# Side-chain changes in a nanobody directed at antitoxin HigA-2

The site on the bacterial antitoxin HigA-2 mixes charged and polar side chains with aliphatic surface, spread over helices and loops. A binder has to cover the nonpolar parts while compensating any polar groups that it takes away from water. All structures and effects on binding described here are computed predictions, and none comes from experiment.

Target sequence: MTRKKRNSRILQEVHEMASDLHRIGLIDKRRMREFDALCHLDVHEMPPQKIKSLRQQARVSQAVFAALLNTSVSTVQKWEIGDKKPSGPSLKLLNLIERKGLEAVL

Starting nanobody (VHH): QVQLQESGGGLVQPGGSLRLSCAASGDKPSFSNSGWYRQSPGKQRELVATIIPGGRKLHVYSVKGRFTISRENAKNAWYLQMNSLKPEDTGVYYCHAFLEGDKESWGQGTQVTVSS

Structure prediction before any mutation:
């Protein structure tokens, strides 16, 4: 039995186990949040300038960005000028792109 | 200045195929997106497929498995192979390029009609 490499894979393996243990009540909520923070993003609000910057760094049009985020072009336009705030699934996807790049939503 | 010219549209029966071509002319520009949009009667223009930076292809769900976008860099051209065409694919198809500085270029549109 080998219990070796706890380096780059520990977060993946431990998070899968922690999620199972949390689901059945063996790990409390605080411990699960620690694993989530280590393995997943905390979702925060995204200001208009940051949203535009993410899209420009990915070098895609607003229409393509909207398609990748499963939203309308009008919505992306409004986000970038501050007339609308992203929320729900869109906000999560934007945070994922910020943390891991456009590849994370392809 | 960049100009885009579509070709390959026409009338086809359901289940048929068409191949659209887009040729870019002018100074050899660097495109970050090369794509296709369509506008059905009474609807807004919508993305169909695009090639994004890194060469990845994005197809919208309604055409996945039936349409394939491709690009020939040497000819500064890209294509949309449309197979298993349905009446709901009827519309004007526009080629599109996204340029540096958030600039865009559009073709004039080519009619695709899928009818019995």
């Amino acid at each position: 039995m080998t219990r070796k490499k706890r380096n780059s894979r520990i977060l993946q393996e431990v998070h899968e186990m922690a999620s199972d243990l949390h689901r059945i009540g063996l790990i409390d909520k605080r411990r699960m949040r620690e694993f989530d923070a280590l393995c997943h993003l905390d979702v925060h609000e995204m200001p208009p300038q940051k949203i535009k910057s993410l899209r420009q760094q990915a070098r895609v049009s607003q229409a393509v960005f909207a398609a990748l985020l499963n939203t309308s072009v009008s919505t992306v336009q409004k986000w970038e000028i501050g007339d609308k705030k992203p929320s729900g699934p869109s906000l999560k996807l934007l945070n994922l792109i910020e943390r891991k790049g456009l590849e994370a939503v392809l | 200045q960049v100009q885009l010219q579509e070709s390959g549209g026409g009338l086809v029966q359901p289940g048929g195929s068409l191949r659209l071509s887009c040729a870019a002319s002018g100074d050899k520009p660097s495109f970050s997106n090369s794509g296709w949009y369509r506008q059905s009667p009474g609807k807004q223009r919508e993305l169909v497929a695009t090639i994004i930076p890194g060469g990845r292809k994005l197809h919208v769900y309604s055409v996945k498995g039936r349409f394939t976008i491709s690009r020939e860099n040497a000819k500064n051209a890209w294509y949309l192979q449309m197979n298993s065409l349905k009446p709901e694919d009827t519309g004007v198809y526009y080629c599109h390029a996204f340029l540096e500085g958030d600039k865009e270029s559009w073709g004039q549109g080519t009619q695709v009609t899928v009818s019995s």

Numbering is sequential along each chain and follows no antibody scheme. At the start, the binder's three complementarity-determining regions (CDRs) all meet the target. CDR1 and CDR3 engage the target's R59–S61 loop, CDR2 reaches from that loop to L68, E103 and L106, and framework residues touch target A63 and V64. Each design makes one change to the running best and is compared with it.

## S32N

S32N, in CDR1, comes out far ahead of the starting design in the prediction and is carried forward. Serine lies against target R59 and hydrogen-bonds to its backbone. Asparagine keeps the packing without that bond, and binder N33 loses contact with target V60. These contacts do not explain the gain.

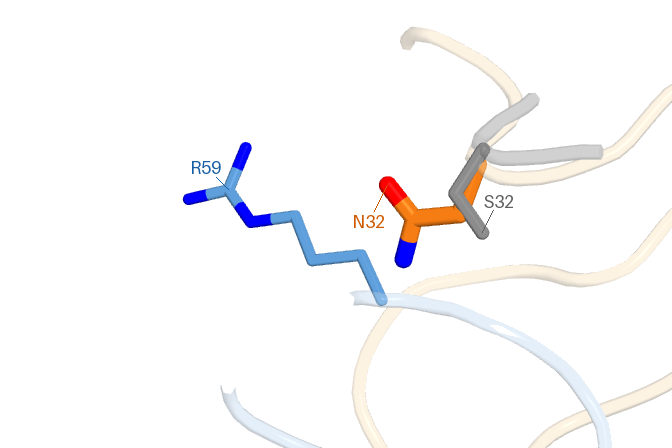
S32N beside target R59, with the old side chain gray, the new one orange and target residues blue, as in all close-ups. In every panel, a dashed line is a polar contact in that particular model; a bond that most other predictions lack is treated as absent in the text.

## I52R

With I52R in CDR2, the design falls far behind in the prediction. Isoleucine rests on target V60 and L106, whereas the arginine variant cannot be placed reliably on the target. A long, charged side chain probably suits this aliphatic patch poorly.

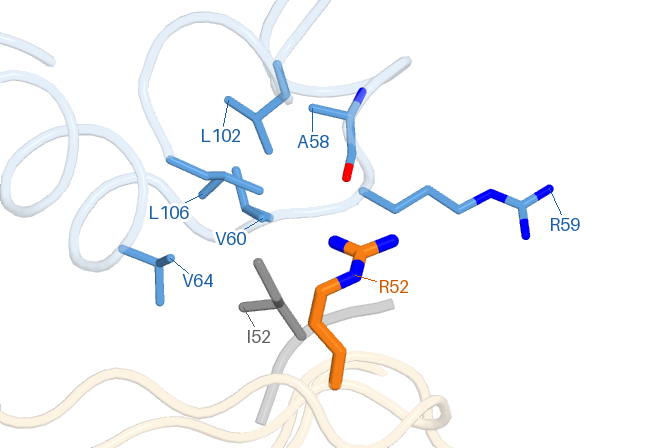
I52R laid onto the earlier design's pose, near target V60, V64, L102 and L106.

## E100R

The prediction puts E100R, in CDR3, far behind the running best. Neither side chain holds a steady contact with the target, so direct contacts give no explanation. Reversing the charge near target R59 may introduce repulsion.

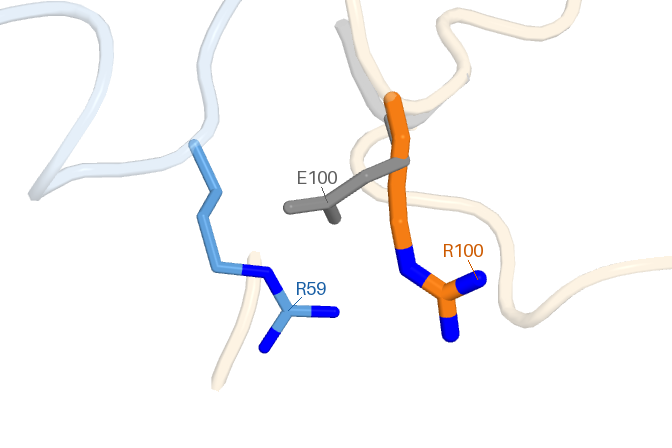
E100R shown with target R59.

## F98S

F98S, also in CDR3, comes out behind in the prediction. The phenyl ring lies across target R59, V60 and S61, while serine makes no lasting contact. The loss of this broad cover over the loop is the likely cost.

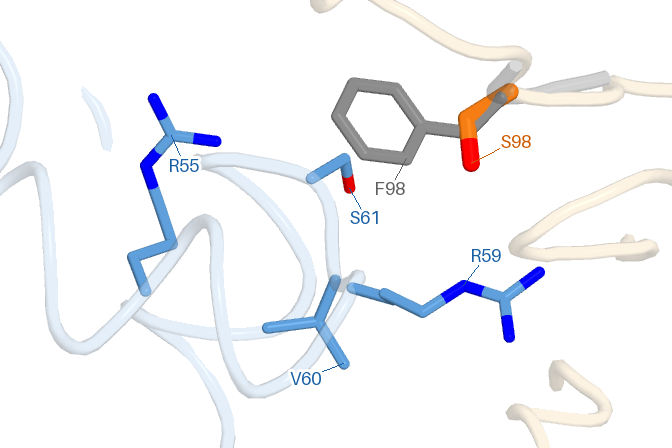
F98S with target R55, R59, V60 and S61.

## R56G

The CDR2 change R56G leaves the design behind in the prediction. Binder R56, which pairs with target E103 in the starting design, only packs against target L106 in the running best. Glycine hardly grazes that leucine, and renewed contact between binder N33 and target V60 apparently fails to compensate.

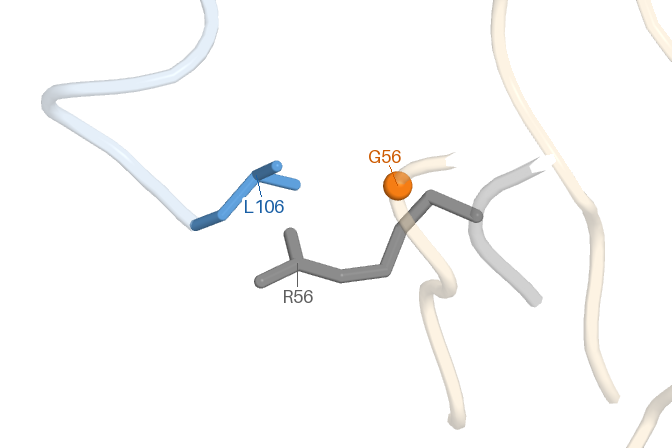
R56G beside target L106.

## R56I

At the same position, R56I comes out ahead in the prediction and joins S32N in the running best. Isoleucine keeps the contact with target L106, although binder I52 loses its own. Taken with the glycine result, this suggests that a compact nonpolar side chain suits the leucine's surroundings better than a flexible cation or no side chain.

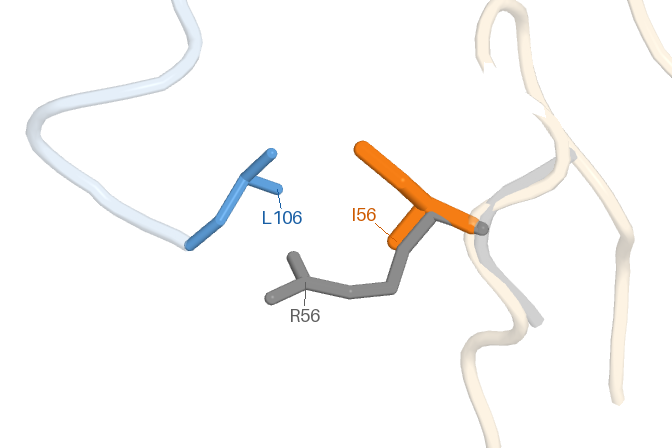
R56I beside target L106.

## N33E

N33E, in CDR1, moves the design ahead in the prediction and is kept. Asparagine hydrogen-bonds to the backbone of target R59 and S61. Glutamate bonds to both the backbone and the side chain of S61, and it lies against target V60, S61 and V64. Binder I52 also replaces binder T50 against V64. The extra methylene plausibly lets the carboxylate reach both serine donors while adding nonpolar contact.

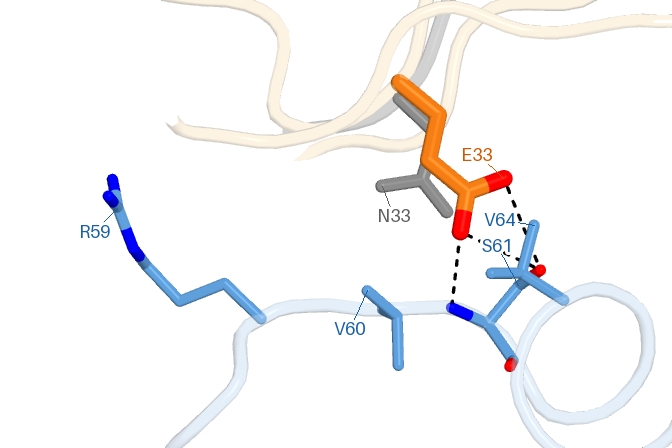
N33E with target R59, V60, S61 and V64.

## L58G

In the prediction, the CDR2 change L58G ends up behind the running best. Leucine touches target L68, and glycine has no stable contact. Binder N32 gains a hydrogen bond to target R59, but this seems too little to replace the packing between the two leucines.

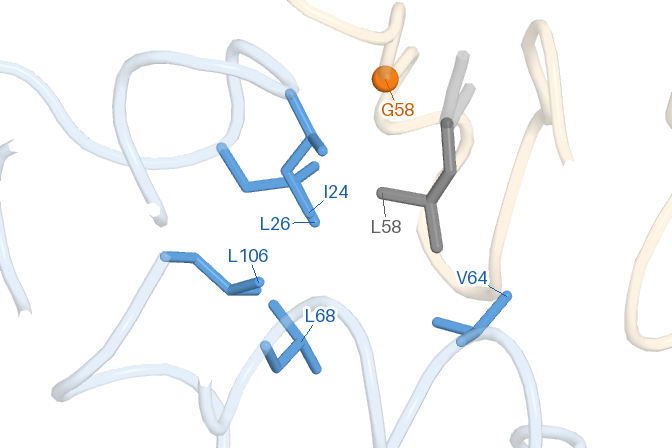
L58G with target I24, L26, V64, L68 and L106.

## E33W

E33W puts the design far behind in the prediction. It removes the CDR1 carboxylate that bonds to target S61, and no dependable pose emerges. The indole cannot accept those hydrogen bonds and is probably too large for the space beside the loop.

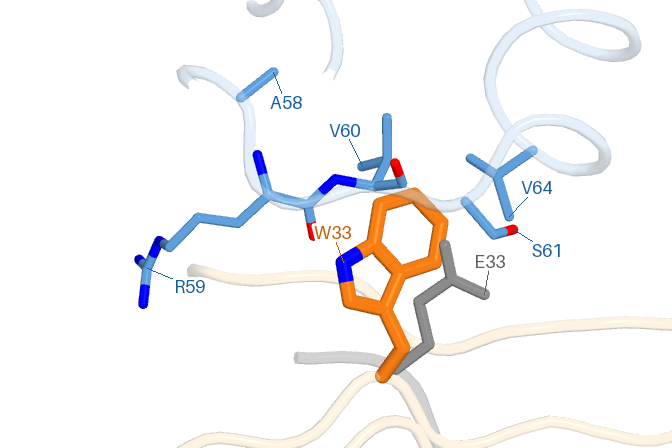
E33W laid onto the earlier design's pose, with target A58, R59, V60, S61 and V64.

## I52W

The design carrying I52W in CDR2 comes out far behind in the prediction. Isoleucine contacts target V60 and V64, whereas tryptophan contacts V64 and L106. Binder P53 loses target R59, while binder T50 regains V64 and binder E100 forms a salt bridge with R59. The bulky ring may disturb the fit around the loop, which would make size a liability shared with arginine.

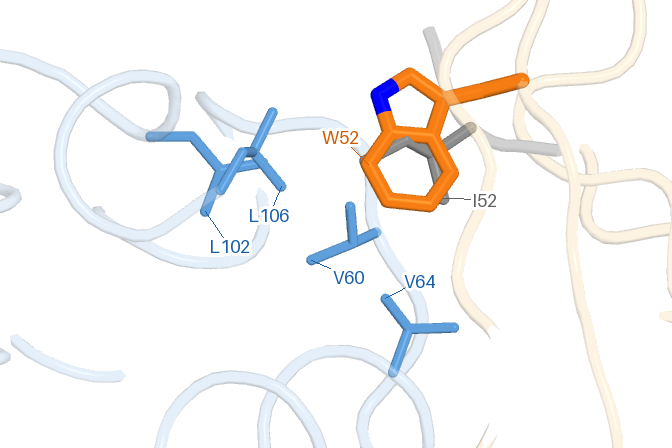
I52W with target V60, V64, L102 and L106.

## E33F

E33F, in CDR1, lands far behind the running best in the prediction. Glutamate is anchored at target S61, but the phenylalanine variant has no well-defined placement. As with tryptophan, aromatic bulk appears to be a poor substitute for a hydrogen-bond acceptor.

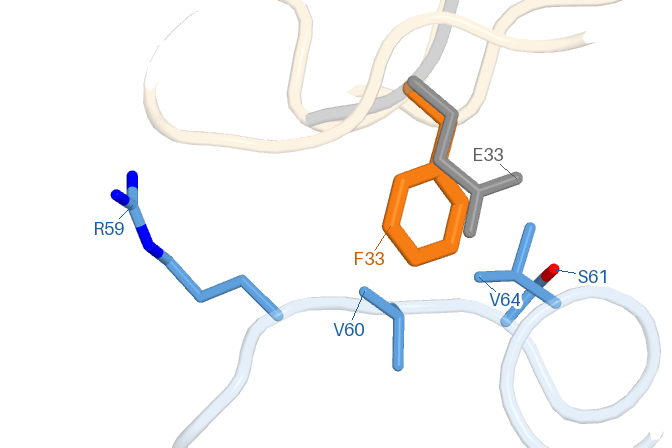
E33F laid onto the earlier design's pose, with target R59, V60, S61 and V64.

## F31I

The CDR1 change F31I comes out about level in the prediction and is not adopted. Neither residue makes persistent contact with the target, consistent with a position that contributes little directly to the interface.

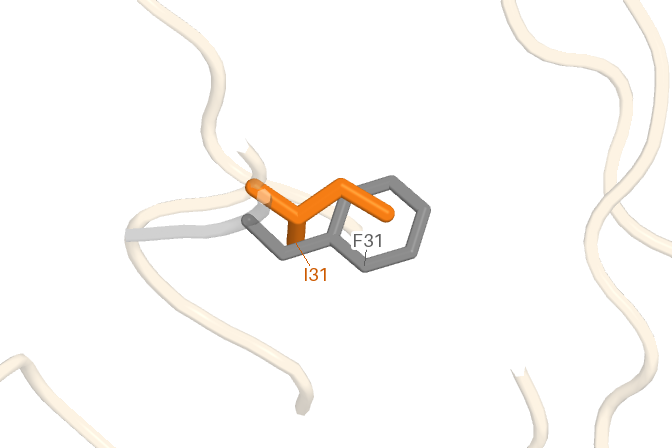
F31I, with no target residue close enough to be drawn.

## D102P

With D102P in CDR3, the design drops behind in the prediction. Aspartate forms a salt bridge with target R55 and a hydrogen bond to target Q56. Proline has neither a charge nor a polar side chain and keeps neither contact, which probably accounts for the loss.

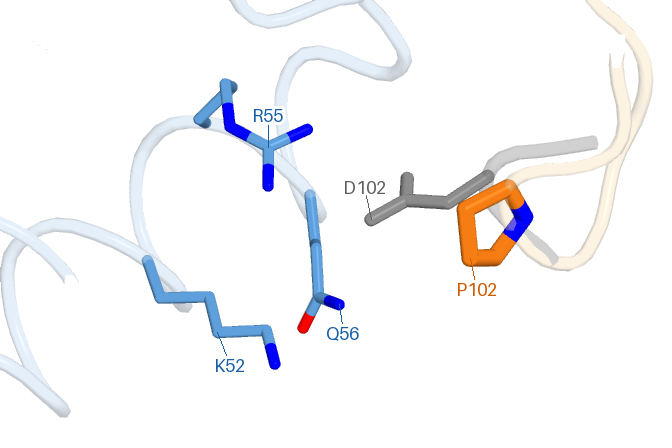
D102P with target K52, R55 and Q56.

## N32Y

The prediction places N32Y roughly even with the running best, so asparagine stays. Both side chains lean on target R59. This CDR1 position apparently has room for a ring but gains nothing from it.

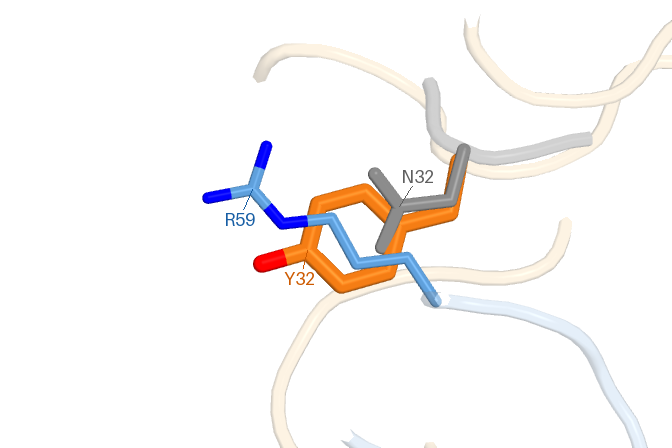
N32Y beside target R59.

## E33D

E33D comes out far behind in the prediction. Aspartate keeps the hydrogen bond to the backbone of target S61 but loses the bond to its side chain and the packing on V60, S61 and V64. Binder T50 takes over from binder I52 against V64. Because the charge is unchanged, the result suggests that reach is critical at this CDR1 position.

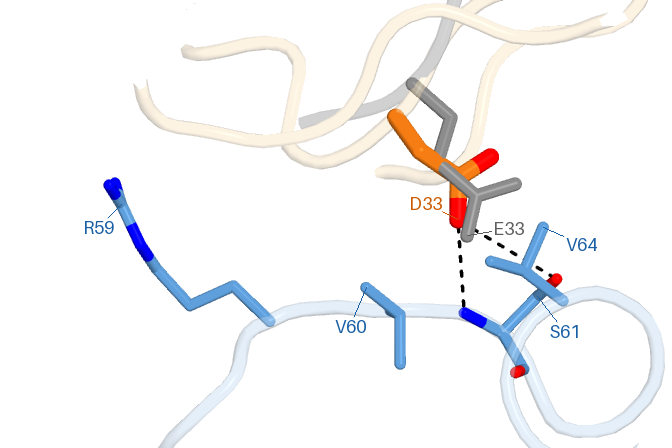
E33D with target R59, V60, S61 and V64.

## P53E

P53E, in CDR2, leaves the prediction essentially unchanged and is not carried forward. Glutamate packs against target R59 as proline does and adds a salt bridge. Binder N32 and E100 gain a hydrogen bond and a salt bridge, respectively, to the same arginine, while binder I52 loses target V60. The polar gains may be offset by desolvation and the lost packing.

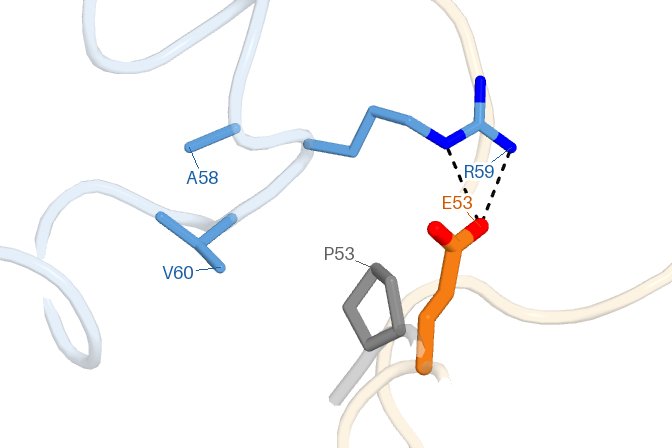
P53E with target A58, R59 and V60.

## P53L

P53L comes out on a par with the running best in the prediction, and proline is retained. Leucine preserves the contact with target R59, binder E100 gains a salt bridge to it, and binder I52 again loses target V60. Quite different side chains seem able to supply the packing at this position.

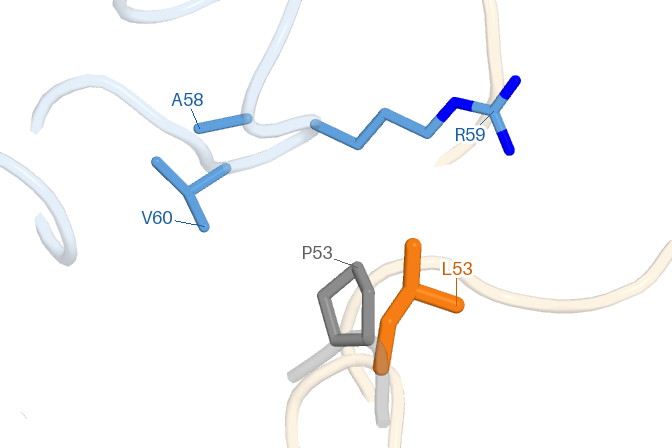
P53L with target A58, R59 and V60.

## S32N, N33E and R56I together

The best design overall carries S32N, N33E and R56I. It comes out far ahead of the starting nanobody in the prediction, and its interface is modelled with confidence.

Final sequence: QVQLQESGGGLVQPGGSLRLSCAASGDKPSFNESGWYRQSPGKQRELVATIIPGGIKLHVYSVKGRFTISRENAKNAWYLQMNSLKPEDTGVYYCHAFLEGDKESWGQGTQVTVSS

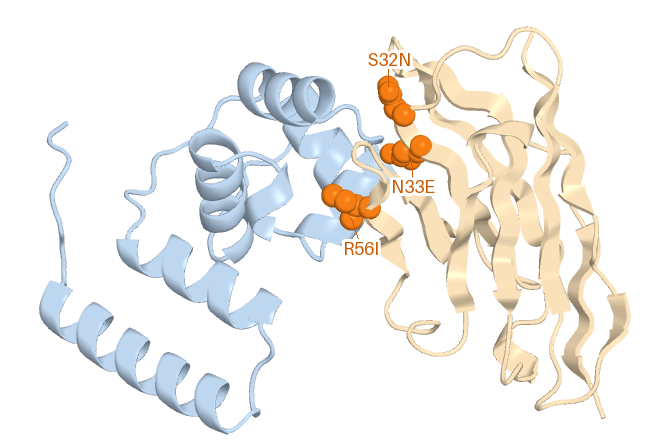
The whole final complex, with the target pale blue, the binder pale orange and the side chains that differ from the start as orange spheres.

The predictions favor a binder that grips the target's R59–S61 loop. Glutamate at binder position 33 reaches both the backbone and the hydroxyl of target S61, the ring of binder F98 covers the loop, and binder I52 fits against target V60 and V64. Around this core, binder D102 pairs with target R55 and Q56, and binder L58 meets target L68. Framework Y37 touches target A63, although its contribution is untested.

Near target R59 there is more latitude: binder position 32 does about equally well with asparagine or tyrosine, with serine disfavored, and position 53 accepts proline, glutamate or leucine. Isoleucine is preferred at binder position 56, although its contact with target L106 is not among those of the final model.

On the binder, the predictions disfavor aromatic residues or the shorter aspartate at 33, arginine or tryptophan at 52, and arginine at 100. They also weigh against glycine at 56 or 58, serine at 98 and proline at 102, each of which strips away a side chain's contact with the target.